The target is a bacterial glutamyl-tRNA amidotransferase, possibly a single domain of it.

Target sequence: MSLKQQITEDMKTAMRAKDGARLGAIRLLLAAIKQREVDERIEVSDTDVIAVIEKMIKQRRDSITQYEAAARQELADAEKFEISVLQAYMPQPMSEAEVAAAIADAIASSGAKSPQEMGKVIALLKPQLAGRADMGKVSALVKAQLSK

Starting minibinder: MRVRARRIARRYAEKARALREEYGKEIRRFRRKAEQFPELAEYWGAQAKRALRLLQAMLIRLYFEYRREMRKLRQ

The predicted pose of the binder on its target:
Amino acid sequence: MSLKQQITEDMKTAMRAKDGARLGAIRLLLAAIKQREVDERIEVSDTDVIAVIEKMIKQRRDSITQYEAAARQELADAEKFEISVLQAYMPQPMSEAEVAAAIADAIASSGAKSPQEMGKVIALLKPQLAGRADMGKVSALVKAQLSK
Amino acid sequence: MRVRARRIARRYAEKARALREEYGKEIRRFRRKAEQFPELAEYWGAQAKRALRLLQAMLIRLYFEYRREMRKLRQ
């Protein structure tokens, strides 16, 4: 089953359990997914859903920093709860060795030979690395390999 | 002393104005999206509310910084 379908079933489960806090978090996630589908006129892939979740988690972490510095711990705690719900859908992180192997395979598969072709390498890597690796580090490693 | 106090107060006012302008634009944009997409009105309303709460927290932090700097002038 797709990740979107799993999230949809979890919403129904939270409704049946009358778990309002969990339901609220899942409804916001499904709405964010829907907005992406409308904006891009697509049906999301699992990679798209992971990207939505990553963005939501990052935004909530930034908010926590601000709320705690302002002594608004209740707001920070609510954000932490939402992160815990969202993280359940994220794949396991890749090891450094796994990332390096994926980069090498993507460069070979794409035929990319220069940094100007980095975009097609990143496009091959995103489906498998999104949510599992630091894409800033991945981009730097790809650029370094292509600059040899 | 008075020159320093005015400079601190001006910096605070400028930062607070910039925060209100930036977040005000975002909040209005989110509210317009809620009107534009009725099926997602709850989502866009939640985004507007979150932006407002974040603005309020950032203004509180800014005020604490301002008060701290003003207290240093009185030592």
């Amino acid at each position: 089953m797709s990740l979107k379908q799993q999230i949809t079933e979890d919403m129904k489960t939270a409704m049946r359990a009358k778990d309002g806090a969990r339901l609220g978090a899942i409804r916001l996630l499904l709405a964010a997914i829907k907005q992406r589908e409308v904006d891009e006129r697509i049906e999301v892939s699992d990679t798209d859903v992971i990207a939505v979740i990553e963005k939501m988690i990052k935004q909530r972490r930034d908010s926590i920093t601000q709320y705690e510095a302002a002594a608004r711990q209740e707001l920070a705690d609510a954000e932490k709860f939402e992160i815990s719900v969202l993280q359940a859908y994220m794949p396991q992180p890749m090891s450094e060795a796994e990332v390096a192997a994926a980069i090498a395979d993507a460069i070979a598969s794409s035929g990319a030979k220069s940094p100007q072709e980095m975009g097609k390498v990143i496009a091959l890597l995103k489906p498998q690395l999104a949510g599992r690796a630091d894409m800033g580090k991945v981009s730097a490693l790809v650029k370094a390999q292509l600059s040899k | 002393m008075r020159v320093r106090a005015r400079r601190i107060a001006r910096r605070y006012a400028e930062k607070a104005r910039a925060l209100r302008e930036e977040y005000g634009k975002e909040i209005r944009r989110f509210r317009r999206k809620a009107e534009q997409f009725p099926e997602l009105a709850e989502y866009w309303g939640a985004q507007a509310k979150r932006a407002l709460r974040l603005l309020q927290a950032m203004l509180i932090r800014l005020y604490f910084e301002y008060r701290r700097e003003m207290r240093k002038l009185r030592q």

All structures and binding outcomes here are computer predictions, not measurements.

## Design 1: R50I and R53S

R50I with R53S is expected to weaken the complex greatly. In the starting binder's second helix, Arg50 forms salt bridges with the target's Glu79 and Glu82, despite lying near the like-charged Arg60. Binder Arg53 rests against target Tyr67 and Leu75. With both arginines replaced, no reliable bound arrangement emerges, and the mutations' effects cannot be separated.

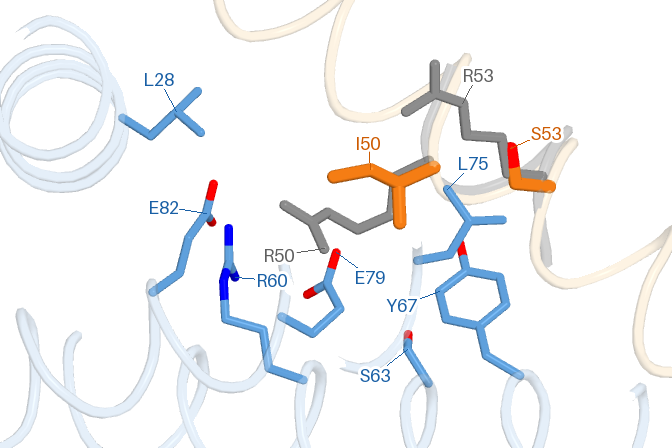
R50I and R53S near Tyr67, Leu75, Glu79 and Glu82, with old side chains gray, new ones orange and target residues blue. Only one of the repeated predictions is pictured each time, with dashes for its possible hydrogen bonds; the discussion ignores those that don't recur across predictions.

## Design 2: M58Y

The M58Y variant should bind more tightly than the starting binder, according to the prediction. Methionine and tyrosine both lie against target Gln66, so the contacts alone do not explain the gain, though the ring may offer a broader surface. This becomes the working design.

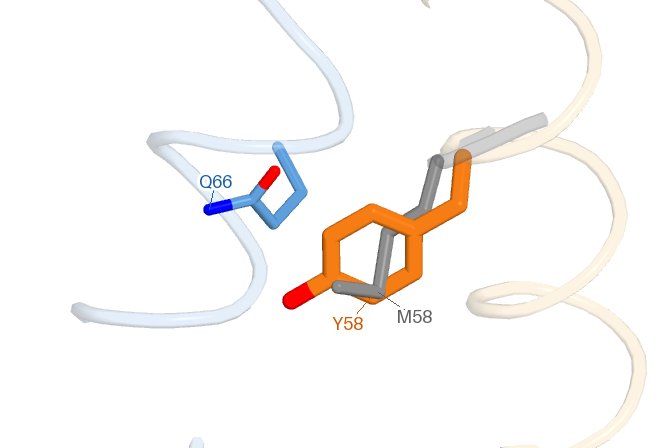
M58Y beside target Gln66.

## Design 3: E42K and R50M

Should the binder carry E42K and R50M, its predicted affinity falls sharply. Binder Glu42 pairs with target Arg27, and binder Arg50 with target Glu79. Lysine reverses the first charge and methionine removes the second, either of which could explain why the binder has no dependable placement.

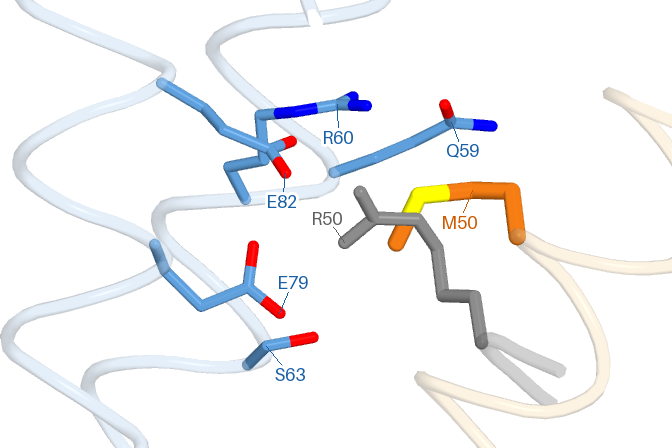
R50M near target Arg60, Glu79 and Glu82.

## Design 4: Y43F and R61K

Y43F with R61K is flagged for a predicted affinity loss. Like the tyrosine, Phe43 sits against target Ala31, Ala32 and Gln35. Like the arginine, Lys61 hydrogen-bonds to target Gln66 and touches Ala69 and Ala70. These unchanged contacts explain neither the loss nor which mutation causes it.

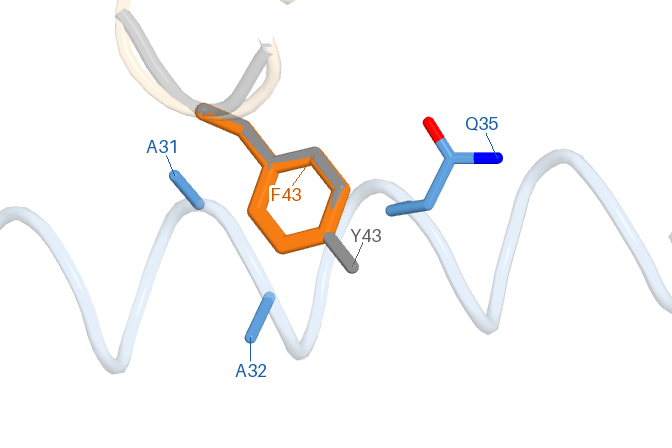
Y43F beside target Ala31, Ala32 and Gln35.

## Design 5: A46F

Checked in silico, A46F looks like a wash. Alanine only grazes target Leu28, whereas phenylalanine packs against it. Binder Phe37 and Leu40 also gain contacts, but Tyr43 leaves target Gln35 and Arg50 stops packing on target Arg60. Gains and losses may cancel, and Ala46 stays.

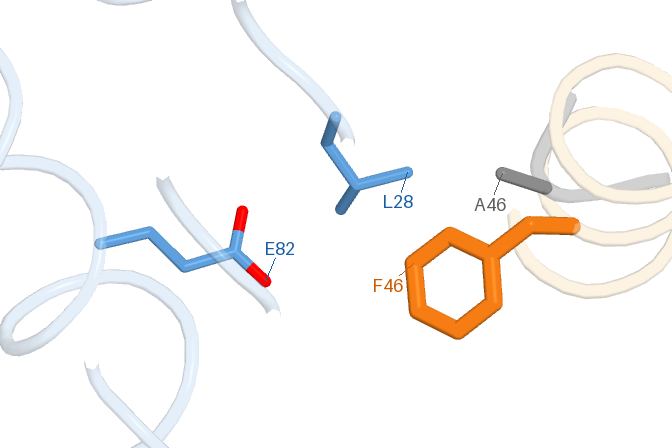
A46F with target Leu28 and Glu82.

## Design 6: R50Y

R50Y is expected to weaken the complex severely. Tyrosine cannot reproduce the arginine's salt bridge to target Glu79, and the model cannot place the binder with confidence. Replacing Arg50 is thus enough by itself, and its charge is plausibly what all the replacements so far lack.

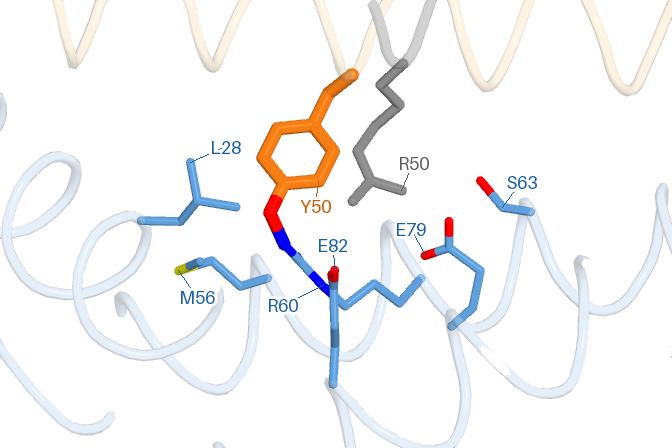
R50Y near target Arg60, Glu79 and Glu82.

## Design 7: L40M

The L40M variant is predicted to bind about as well as the working design. In the loop between the binder's helices, leucine touches target Lys34, Gln35 and Val38. Methionine keeps Lys34 and Gln35 and trades Val38 for Ala31. Either hydrophobic chain seems to serve, and Leu40 is retained.

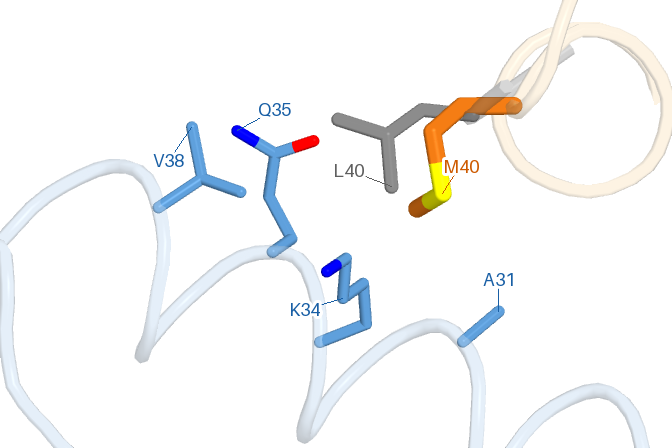
L40M among target Ala31, Lys34, Gln35 and Val38.

## Design 8: L54T

With L54T, the binder's computed affinity drops steeply. Leucine lies across target Ser63, Gln66 and Tyr67. The shorter threonine hydrogen-bonds to Ser63 and still touches Gln66, but loses Tyr67. Contacts also shift elsewhere, with binder Arg61 leaving target Ala70. The new hydrogen bond apparently cannot replace leucine's nonpolar bulk.

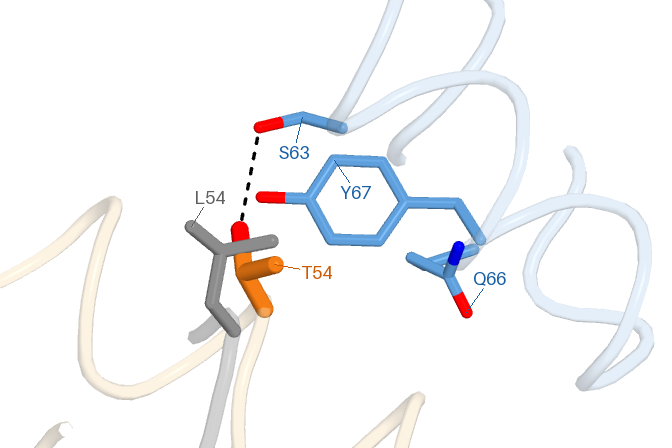
L54T against target Ser63, Gln66 and Tyr67.

## Design 9: L54M and F64R

L54M with F64R draws a flag for lower predicted affinity. Met54 keeps all of leucine's partners. Binder Phe64 packs on target Ala70, whereas Arg64 instead hydrogen-bonds to the backbone of target Ala69. Lost aromatic packing could be the cost, but so could methionine's different shape.

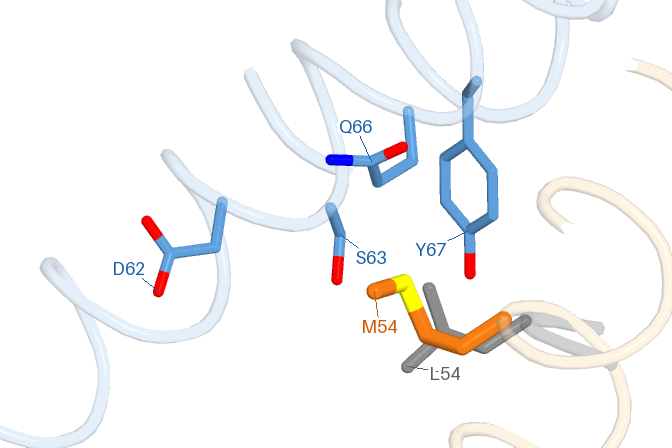
L54M against target Ser63, Gln66 and Tyr67.

## Design 10: E42I and I60Q

In silico, E42I with I60Q looks like an upgrade. Binder position 42 gives up its salt bridge to target Arg27 and packs on target Ala31, a small nonpolar surface suited to isoleucine. Binder Gln60 keeps the old contact with target Ala70 but loses Arg72. Binder Arg50 also reaches target Gln59, while Trp44 loosens from target Gln35. Neither mutation can be credited alone, and both enter the working design.

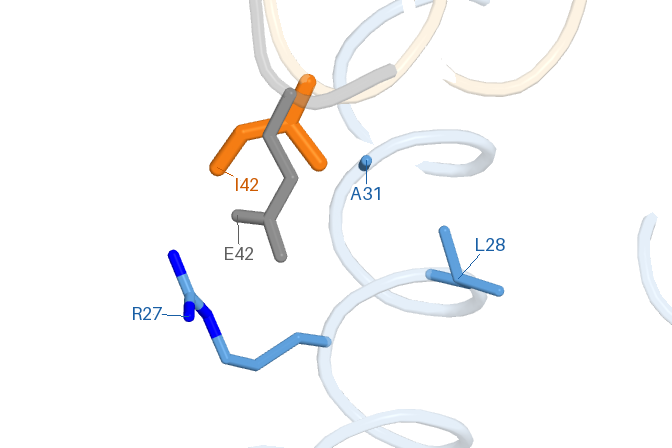
E42I near target Arg27, Leu28 and Ala31.

## Design 11: R61G

R61G is expected to weaken the complex. Arginine hydrogen-bonds to target Gln66 and covers Ala69 and Ala70, while glycine merely brushes Ala70. Binder Tyr58 picks up a hydrogen bond to Gln66, but binder Gln60 and Phe64 lose their packing around target Ala70. Glycine may also loosen this stretch of helix.

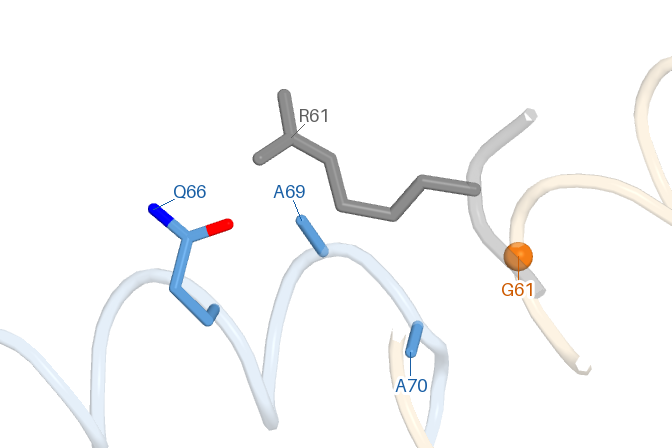
R61G beside target Gln66, Ala69 and Ala70.

## Design 12: K33R

The K33R variant should match the working design in modelled affinity. Position 33 is in the binder's first helix, where neither residue makes lasting contact with the target, and the charge is conserved. Lys33 stays.

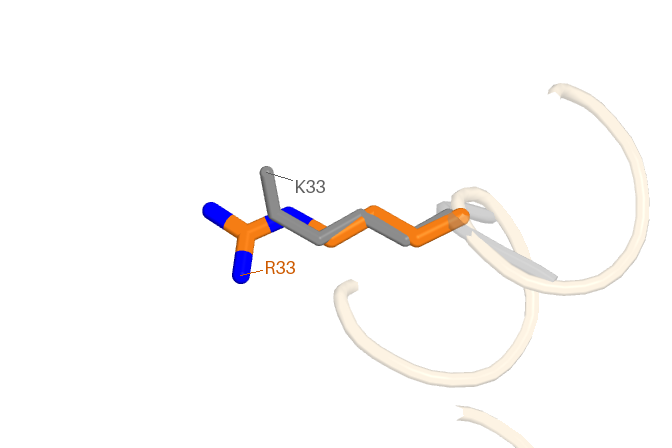
K33R, with no target residue close enough to draw.

## Design 13: W44Y

If the binder carries W44Y, its predicted affinity holds steady. Tryptophan only skims target Gln35, and tyrosine skims Gln35 and Asp39. Neither ring appears to contribute much, and Trp44 is kept.

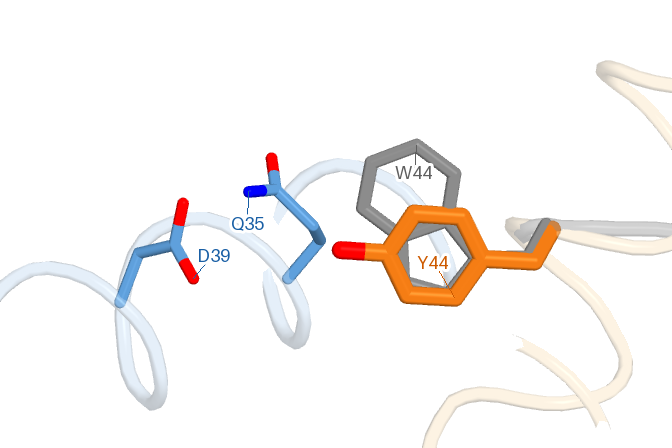
W44Y near target Gln35 and Asp39.

## Design 14: R11L

R11L is flagged as making no real difference to predicted affinity. Neither arginine nor leucine at this site in the binder's first helix engages the target steadily, which probably explains why the charge is dispensable. The mutation is not adopted.

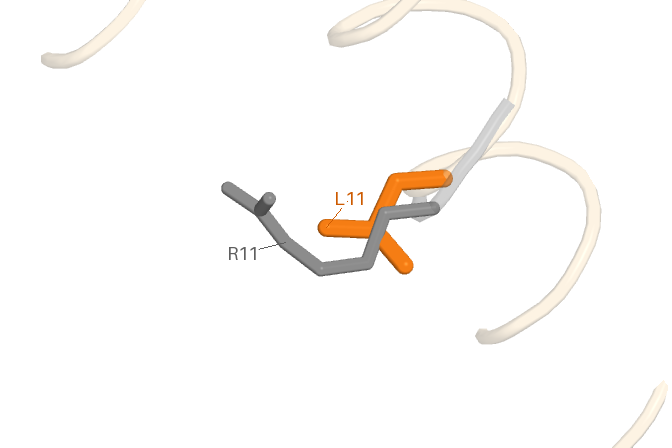
R11L, with no target residue within drawing range.

## Design 15: R61G and F64L

Checked computationally, R61G with F64L looks like a downgrade. Gly61 again gives up the hydrogen bond to target Gln66. Binder Phe64 covers target Ala70 and Ala71, but the smaller leucine hardly reaches Ala70. R61G alone already brings a loss, so any separate cost of F64L is unclear.

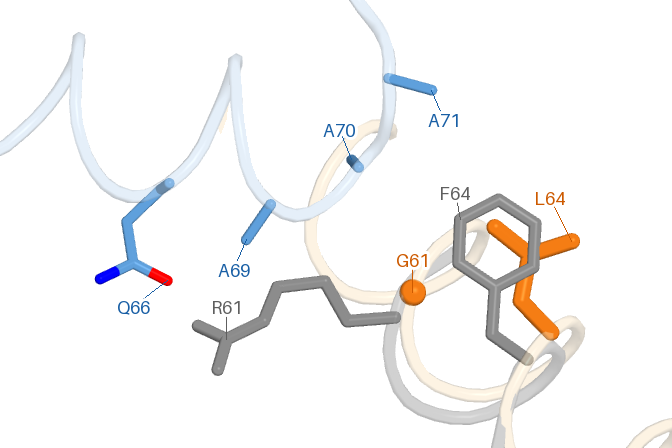
R61G and F64L near target Gln66, Ala69, Ala70 and Ala71.

## Design 16: R53I and R61G

R53I with R61G is expected to weaken the complex greatly. Ile53 keeps arginine's contacts with target Tyr67 and Leu75. Gly61 loses its hold on target Gln66 and Ala69, and binder Phe64 slips off target Ala71. The drop exceeds that of R61G alone, hinting that Arg53 matters, though its contacts do not show why.

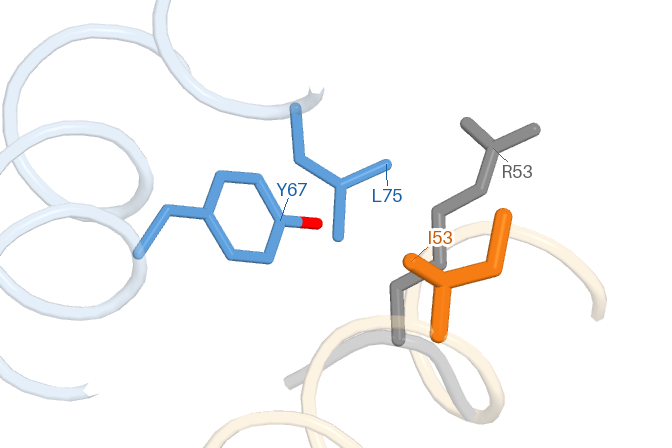
R53I against target Tyr67 and Leu75.

## Design 17: E14A and W44Y

The variant with E14A and W44Y is predicted to bind on a par with the working design. Binder position 14, in the first helix, has no stable target contact before or after. Tyr44, like tryptophan, only brushes target Gln35. Neither mutation is carried forward.

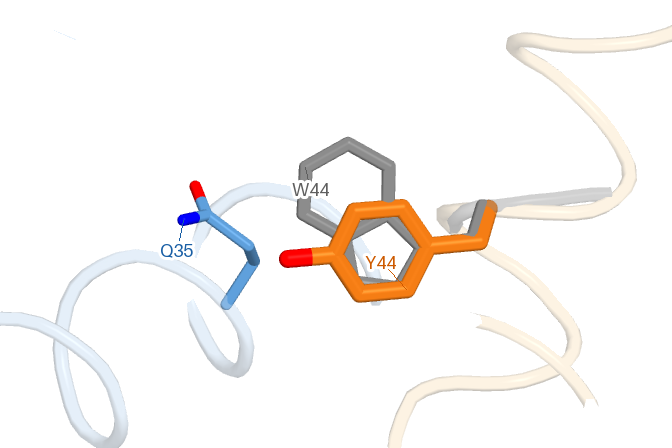
W44Y near target Gln35.

## Design 18: A57K

Should the binder carry A57K, its computed affinity falls a long way. Binder Ala57 sits against target Tyr67, and with lysine there is no convincing bound structure. A long, charged side chain probably does not fit where the methyl group does.

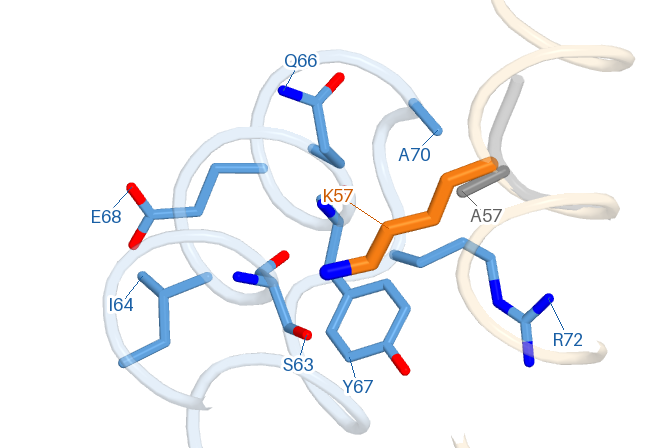
A57K laid onto the working design's pose, near target Gln66, Tyr67 and Ala70.

## Design 19: K33R and R61G

K33R with R61G is flagged for a large predicted affinity loss. Binder position 33 stays clear of the target, while Gly61 again forfeits the contacts with target Gln66 and Ala69. K33R is neutral alone, and the contacts do not explain why the pair fares worse than R61G. This also argues for caution in blaming R53I in design 16.

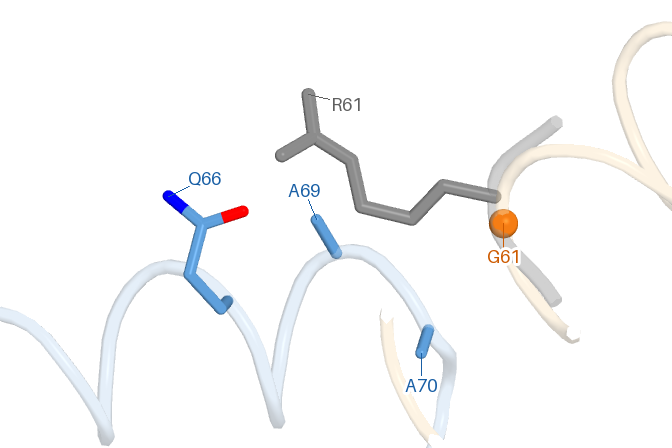
R61G with target Gln66, Ala69 and Ala70.

## What the predictions favor

The best overall is design 10, which carries E42I, M58Y and I60Q. Its interface is modelled with confidence, and it is predicted to bind far better than the starting binder.

Final sequence: MRVRARRIARRYAEKARALREEYGKEIRRFRRKAEQFPELAIYWGAQAKRALRLLQAYLQRLYFEYRREMRKLRQ

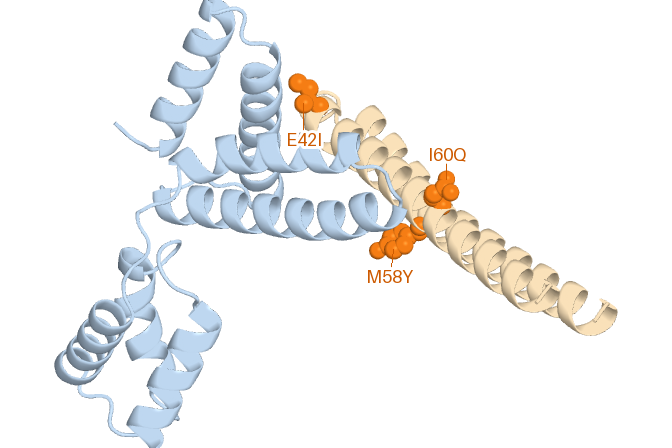
The final complex, with the target pale blue, the binder pale orange and the side chains changed from the start as orange spheres.

The predictions favor a binder that lays its second helix along the target's Ser63 to Ala70 stretch. They favor arginine at binder position 50, where it pairs with target Glu79 and, in the final model, hydrogen-bonds to Ser63. Around target Gln66 and Tyr67, they favor leucine's nonpolar bulk at binder 54, a small alanine at 57, tyrosine over methionine at 58, and the long, hydrogen-bonding arginine at 61. Binder Arg53 and Phe64 are worth keeping, although each is only changed alongside another mutation.

Around target Ala31 and Gln35, the favored design packs Leu40, Ile42 and Tyr43. The salt bridge to target Arg27 appears dispensable, at least when Ile42 comes with Gln60. Binder positions 11, 14, 33, 40, 44 and 46 tolerate the substitutions tried without gaining from them, apart from the unexplained cost of K33R alongside R61G. The changes to avoid are an uncharged residue at 50, a short polar one at 54, a long charged one at 57 and glycine at 61.